Mutating a nanobody against a Thermosynechococcus GTP-binding protein

The target was a GTP-binding protein from the cyanobacterium Thermosynechococcus, and the binder was a nanobody of 123 residues.

The target sequence, possibly one domain of the protein: MESCQVIVVAGRCGAGKTHWIQQQLAAQNWQQPRFYACPGYGAMGVDLARMGYLYPRLQVLPAASLEDCWQRLPNQGQFFLEVGYHLDIQQLQVPLSTVKRVAIATPQETEFCHWADEVIEPAVPLPAIAPPLPELWQVELTGQVFDPPSLDTVLLELTGGAYGQVQRLKGIFELPDGQAFAVDFSYGLGDIEYTNLNLPPWLEGRPQRWSGLELIGYHLDKAAVRELLADAVLSDTVLAQYQVHYRTQVEAEG

The starting nanobody sequence: EVQLVESGGGLVKPGGSLRLSCAASGRTDSLSIMAWFRQAPGKEREFVSAIISDGNARYADSVKGRFTISRDNAKNSLYLQMNSLRAEDTAVYYCAARSFTYKGGRLGFELYWGQGTLVTVSS

Structure prediction before any mutation:
């Protein structure tokens, strides 16, 4: 009988769940296949896509729910399940003998500490989040390529509170030089960070790799955000002009 | 390296006006966005207004109609005209600038902040 080792990772938003999983994946000499899911962000989401881009040997499993994850468990290998803050860890019904439960939590978060087989303290203190819990909202942006100053203005306004109080922003954005960037922001923890994903440049037509935005926050004006993002997208004609330009620059440097 | 220096803060009565200035120096030729943020006591910095190099301006709802942002590209200066000031506008106001660079045919991003200038609105 084949079995899969399941590692369930829980903790509140921003605690470092994904970072901890990345540290486990950095181990060399993968003896068996490794899998990753983060249910509840739709079929595809920012964390799932980012993990797939950063770790090409990792098999990402698009899953909308915990039940979907359980029905799709691999026959063997190591499966990392990241539990989002919107999922109730007390409702997690996996055979306990086949599951390792890891919590990224402080000692004051007793529910996580009692649930877990192993507790890891967050690397940095997180701001308090009192009820009501913030809303999670996600938008797919696949195929959209952004004018960089226009996109950055939208992100500065968003993280600065212009369209609701953003507690967490995560995104993957395509730019006209063919690069894809991950974008991160956490309320109270610093400025917006842009990270190059170091993917092959996409310089012919609309990128077909997944991109999107995830917000967690209060009183989010979703209609305004959609409009602002749409206004920052390059038209087909303008995109084609940029792509010809950047292909020429790559050839000149090559 | 870009340096940003704010000025024009002070004490003003409710309903009054102030004009903030921000002078940018150093390698300013790649600055694409300049913006004002503010931070009230006990709160995080919040967005006030931004203007890109083509003159397109954006405002937070709380200041729309009362504040006007402008940019003088020849002087590398950013301004915020603040009218109809309210007690809740009391904050340290920060100038911010974003530059985009090309390196090896790829875009890079840098963000710069000024030191801040205090605006106090009280009777």

Numbering is sequential along each chain, not by an antibody scheme. The site on the target included a helical stretch from Pro148 to Gly160, strand residues such as Leu175, Phe181 and Tyr194, and nearby loops. The nanobody met it with framework residues and its three binding loops, CDR1, CDR2 and CDR3.

Each mutant was made from, and compared with, the best design so far, called the parent. All structures and binding effects here were computed, and would need confirming by experiment.

The first mutant had leucine in place of Arg58, a CDR2 residue that lay against the target's Glu157 and formed a salt bridge with it. The complex was predicted to be far looser than with the parent. No reliable binding pose emerged, but leucine cannot pair with a carboxylate, so the missing salt bridge was a plausible cause.

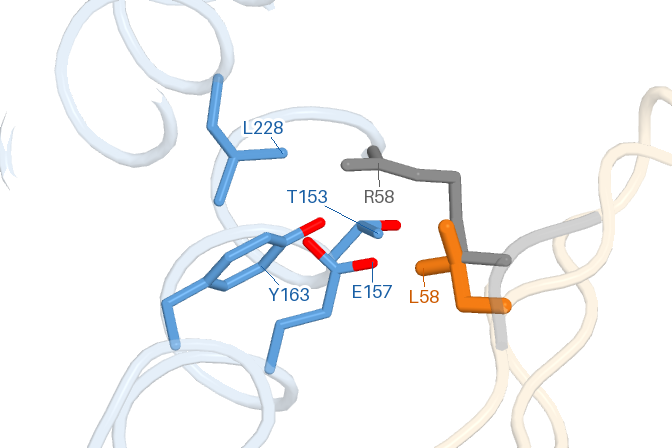
Leucine (orange) in place of Arg58 (gray), with target residues Thr153, Glu157, Tyr163 and Leu228 in blue. Here and below, any dashes link polar atoms that lie close in one sampled model; a bond that most other predictions lack is treated as absent in the text.

The next mutant combined phenylalanine in place of Ser32 in CDR1 with leucine in place of Phe100 in CDR3. Ser32 had grazed the target's Pro149, while Phe100 had rested on its Pro148, Pro149 and Asp152. The computed effect on binding was strongly unfavorable. The mutant could not be placed with confidence, and neither mutation could be blamed individually.

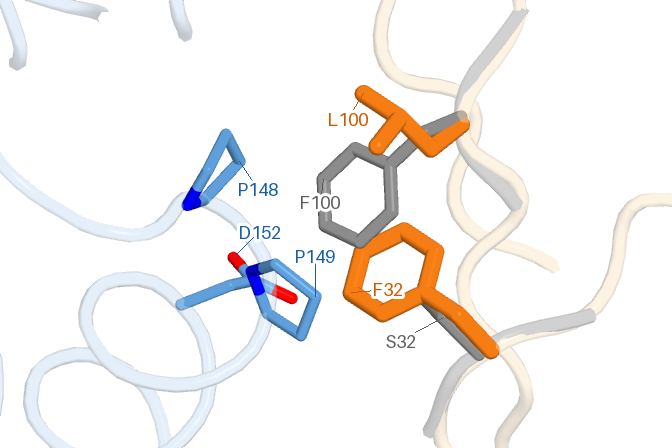
Phenylalanine in place of Ser32 and leucine in place of Phe100, with target residues Pro148, Pro149 and Asp152.

Methionine in place of Phe100 then changed only the side chain covering the target's Pro148, Pro149 and Asp152. This appeared to leave predicted affinity higher, and the mutant became the parent. Methionine kept those contacts, and the binder's Ile52 now also met Pro149. A flexible, unbranched chain may have fitted around the prolines better than a rigid ring.

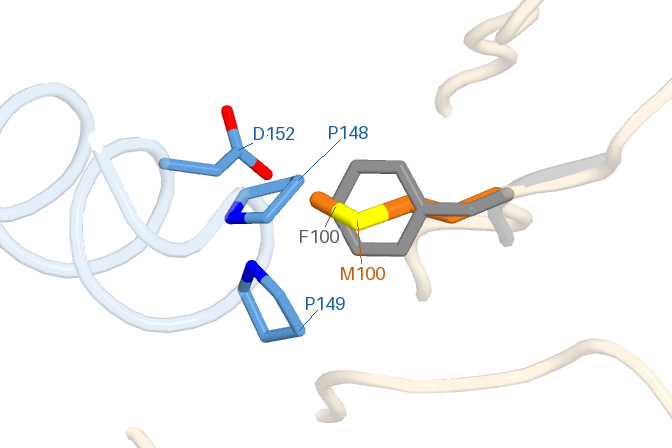
Methionine in place of Phe100, with target residues Pro148, Pro149 and Asp152.

Serine in place of Gly105 altered a CDR3 position that had only brushed the target's Asp177 and Glu253. Afterward, the binder was expected to hold the target more tightly than the parent did, and the mutation was carried forward. Serine lightly touched the same residues, plus the target's Gln179 and Val250. Such faint contacts did not explain the gain, though replacing glycine may have steadied the loop.

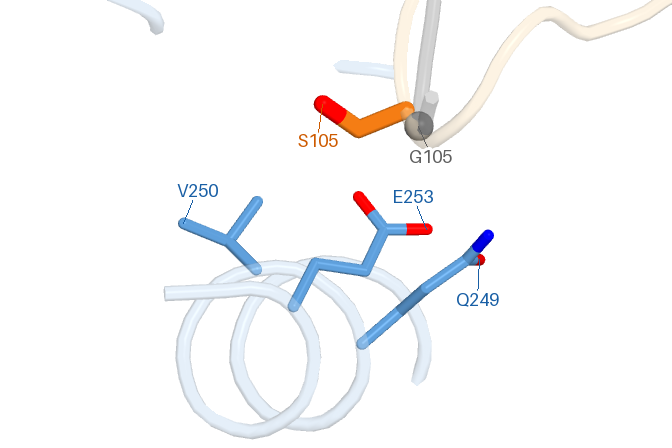
Serine in place of Gly105, with target residues Gln249, Val250 and Glu253.

Threonine in place of Arg58 came next. In this parent, the arginine lay against the target's Thr153, Glu157 and Leu228, with a salt bridge to Glu157 and a hydrogen bond to Tyr163. The modelled complex was far looser than the parent's, and its geometry was uncertain. Threonine can form hydrogen bonds, but probably lacked the reach and charge to stand in for arginine.

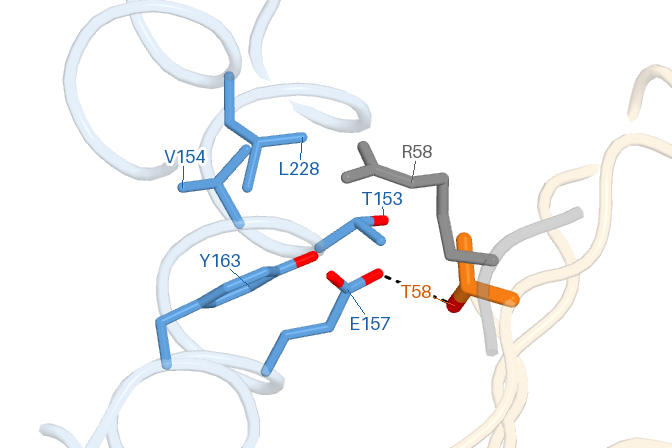
Threonine in place of Arg58, with target residues including Glu157, Tyr163 and Leu228.

Leucine in place of Met100 swapped one hydrophobic side chain for another over the target's Pro148, Pro149 and Asp152. For binding, the prediction was strongly unfavorable. Leucine still met both prolines but no longer Asp152, which phenylalanine and methionine had each reached. Shape therefore seemed to matter here beyond hydrophobicity alone.

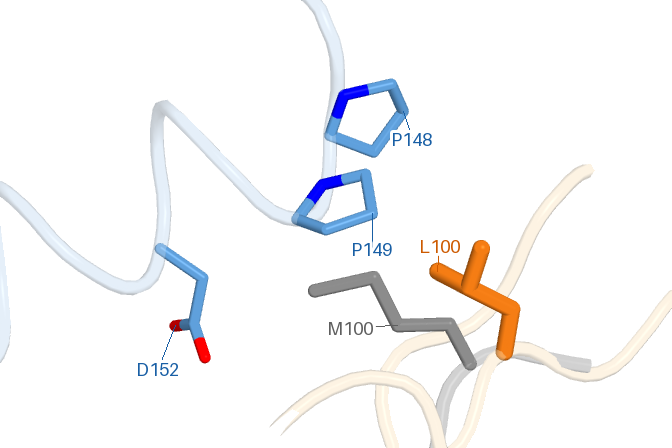
Leucine in place of Met100, with target residues Pro148, Pro149 and Asp152.

Two CDR3 mutations followed together, histidine in place of Gly104 and methionine in place of Phe109. The glycine had skimmed the target's Glu253, and the phenylalanine had sat on its Leu175, Phe181 and Tyr194. The pair seemed to leave predicted affinity much lower. Without a dependable pose, a disturbed loop could not be told apart from a poor fit on the hydrophobic patch.

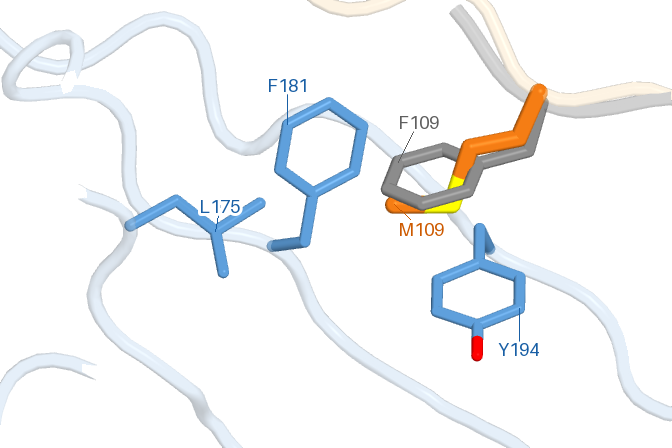
Methionine in place of Phe109, with target residues Leu175, Phe181 and Tyr194.

Isoleucine in place of Arg58 put a branched hydrocarbon where arginine had bonded to the target's Glu157 and Tyr163. The binder was then predicted to hold on far more loosely than the parent. No trustworthy pose was found, but the result suggested, as leucine had, that hydrophobic bulk could not replace those polar interactions.

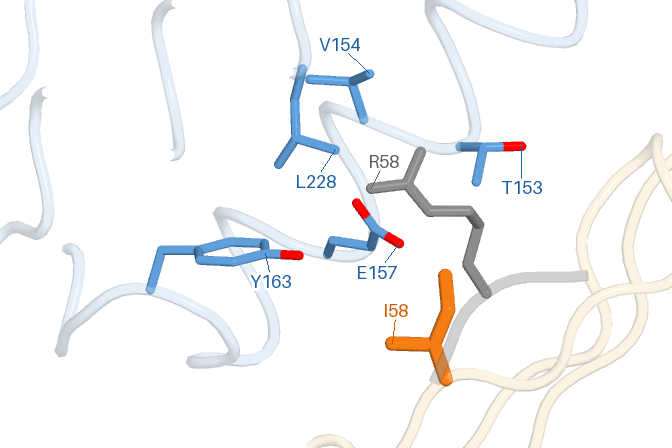
Isoleucine in place of Arg58, with target residues including Thr153, Glu157 and Tyr163.

Another mutant carried tyrosine in place of Arg106, a CDR3 residue that leaned on the target's Gln179 and hydrogen-bonded to its Asn198. The computed effect was highly unfavorable. The new contacts could not be established, though a stiff aromatic ring may have been unable to approach these amides as the flexible arginine had.

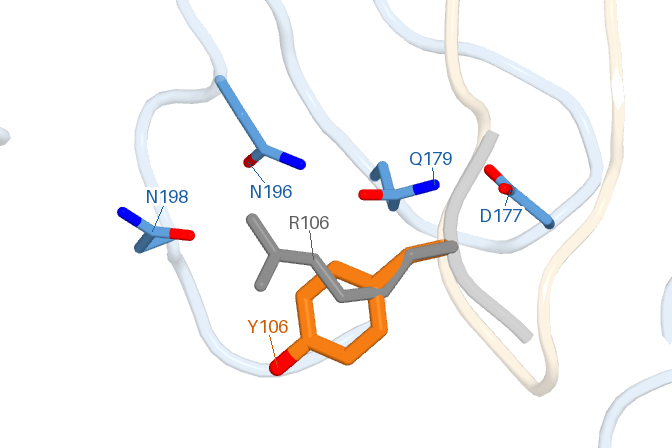
Tyrosine in place of Arg106, with target residues Asp177, Gln179, Asn196 and Asn198.

Leucine in place of Met100 was then paired with leucine in place of Arg106. The methionine had covered the target's Pro148, Pro149 and Asp152, and the arginine had reached its Gln179 and Asn198. Predicted affinity came out far lower, with no convincing pose. Because leucine at position 100 had been damaging alone, this said little about leucine at 106.

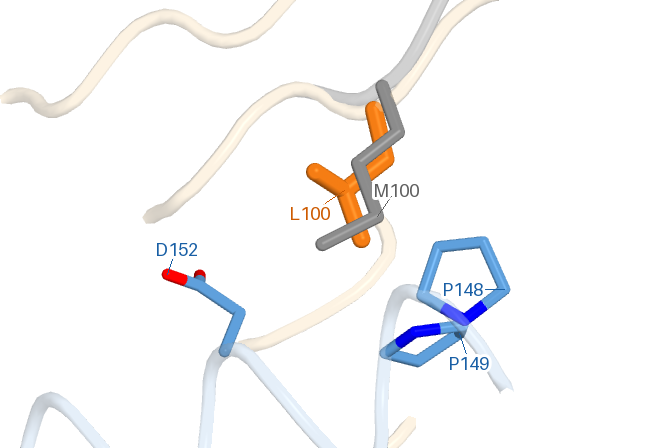
Leucine in place of Met100 in the double mutant, with target residues Pro148, Pro149 and Asp152.

Lysine in place of Tyr102 replaced a CDR3 ring that lay against the target's Tyr246 and hydrogen-bonded to it. After this mutation, the modelled hold on the target was much looser than the parent's. Lysine found no stable partner. Elsewhere, the binder's Ser105 gained a hydrogen bond to the target's Glu253, but its Arg106 lost the bond to Asn198, among other shifts. The new contacts apparently did not make up for leaving Tyr246.

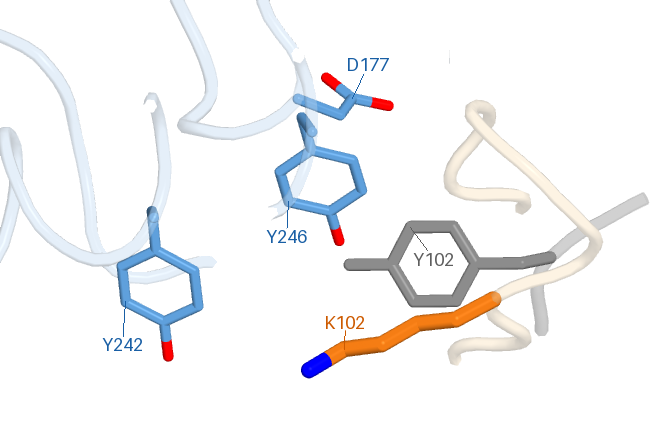
Lysine in place of Tyr102, with target residues Asp177, Tyr242 and Tyr246.

Valine in place of Phe109 put a smaller side chain where the ring had spanned the target's Leu175, Phe181 and Tyr194. The complex was predicted to be about as tight as with the parent, which was retained. Valine touched only Tyr194, and the binder's Tyr102 let go of the target's Tyr246. However, the binder's Leu107 now met Phe181 and its Glu44 hydrogen-bonded to the target's Tyr187, which may have compensated.

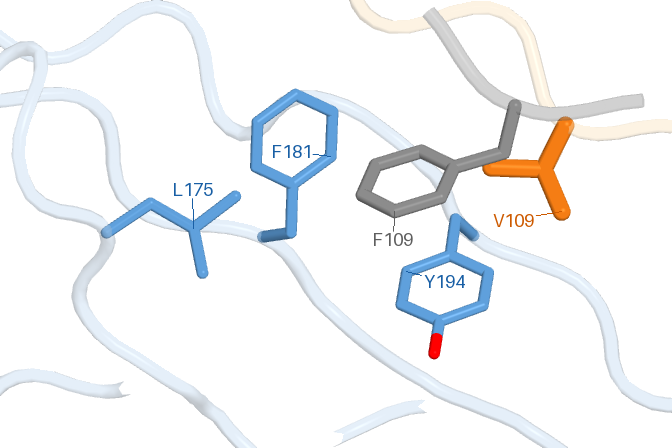
Valine in place of Phe109, with target residues Leu175, Phe181 and Tyr194.

Threonine in place of Ile33 came together with arginine in place of Tyr102. The CDR1 isoleucine had rested on the target's Pro149 and Asp152, and the tyrosine had bonded to its Tyr246. The predicted effect was favorable, and this mutant became the parent. Threonine hydrogen-bonded to Asp152 and the backbone of Pro149, while arginine, unlike lysine, preserved both the packing and the hydrogen bond with Tyr246. Satisfying polar groups on the helix may have helped, but neither mutation was tested alone.

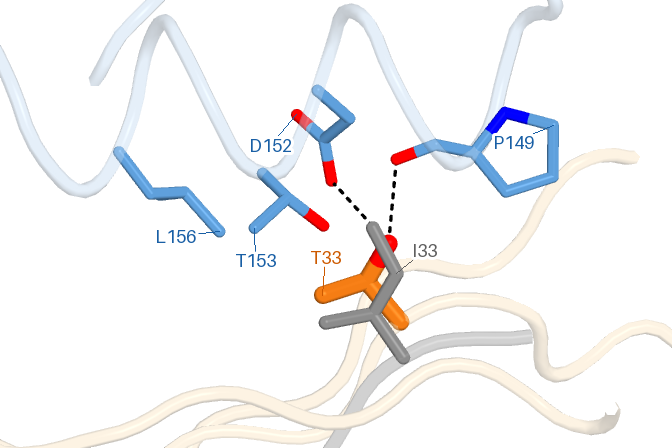
Threonine in place of Ile33, with target residues Pro149, Asp152, Thr153 and Leu156.

Asparagine in place of Arg106 shortened and neutralized the side chain that hydrogen-bonded to the target's Asn198. This seemed to leave computed affinity about where it was, so the parent stayed. Asparagine bonded to the target's Asn196 instead. Among other changes, the binder's Arg102 gained a salt bridge with the target's Asp177. Position 106 thus appeared to need hydrogen bonding more than positive charge.

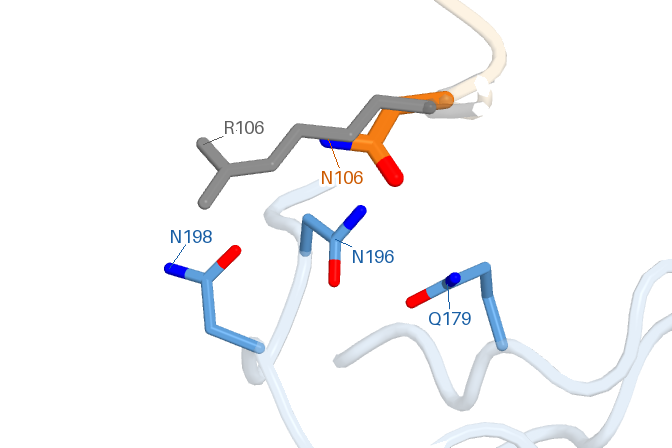
Asparagine in place of Arg106, with target residues Gln179, Asn196 and Asn198.

Leucine in place of Ile52 was combined with glutamine in place of Arg106. The CDR2 isoleucine had touched the target's Pro149, and the arginine had bonded to its Asn198. With both mutations, the binder was predicted to hold on more tightly, and it became the parent. Glutamine kept the Asn198 bond, and leucine reached the target's Thr153 as well as Pro149. The binder's Ser32 settled against Pro149, and its Thr33 traded a hydrogen bond with Asp152 for one with Thr153. A closer fit along the helix was a plausible reason, though the credit could not be divided.

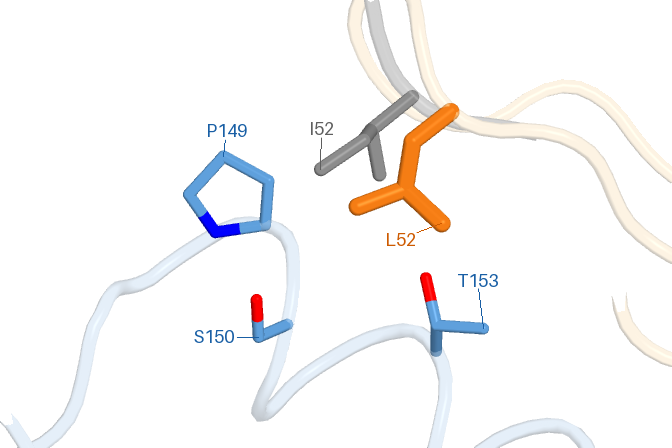
Leucine in place of Ile52, with target residues Pro149, Ser150 and Thr153.

Glutamate in place of Arg58 reversed the charge of the residue that paired with the target's Glu157 and hydrogen-bonded to its Tyr163. The complex was expected to be far looser than with the parent. No credible pose resulted, but the mutation probably exchanged a salt bridge for repulsion between carboxylates.

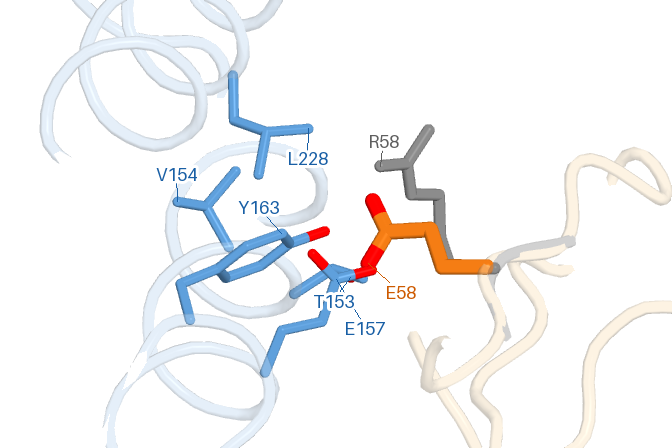
Glutamate in place of Arg58, laid onto the parent's pose, with target residues including Glu157 and Tyr163.

The best design overall carried threonine in place of Ile33, leucine in place of Ile52, methionine in place of Phe100, arginine in place of Tyr102, serine in place of Gly105 and glutamine in place of Arg106. Its predicted binding was far better than that of the starting nanobody, and its interface was modelled with confidence.

Its sequence: EVQLVESGGGLVKPGGSLRLSCAASGRTDSLSTMAWFRQAPGKEREFVSAILSDGNARYADSVKGRFTISRDNAKNSLYLQMNSLRAEDTAVYYCAARSMTRKGSQLGFELYWGQGTLVTVSS

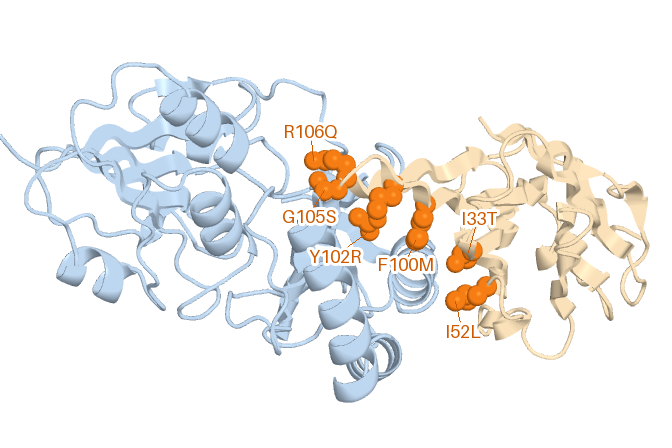
The whole final complex, with the target pale blue, the binder pale orange and the side chains that differ from the start as orange spheres.

Along the target's helix, the predictions favored keeping the binder's Arg58, whose length and positive charge suited Glu157 and Tyr163. They preferred flexible methionine at binder position 100, over Pro148, Pro149 and Asp152. A small hydrogen-bonding threonine at 33 and a hydrophobic leucine at 52 also fitted, though each was favored only as part of a pair.

Elsewhere in CDR3, the predictions favored serine at 105 and, again within pairs, arginine at 102 and glutamine at 106. In the final model, Arg102 formed a salt bridge with the target's Asp177 rather than meeting Tyr246, and Gln106 bonded to its Asn198. The binder's Phe109 covered the hydrophobic strand patch, although valine was tolerated. Unmutated binder residues supplied much of the remaining interface, so their importance went untested: Arg98 paired with the target's Asp152, Phe37 and Leu111 met its Leu156, Phe47 lay on its Glu157 and Gly160, and Trp113 bonded to its Asp191.

The predictions argued against shorter neutral or acidic residues at binder position 58, leucine at 100, lysine at 102, tyrosine at 106, and histidine at 104 combined with methionine at 109.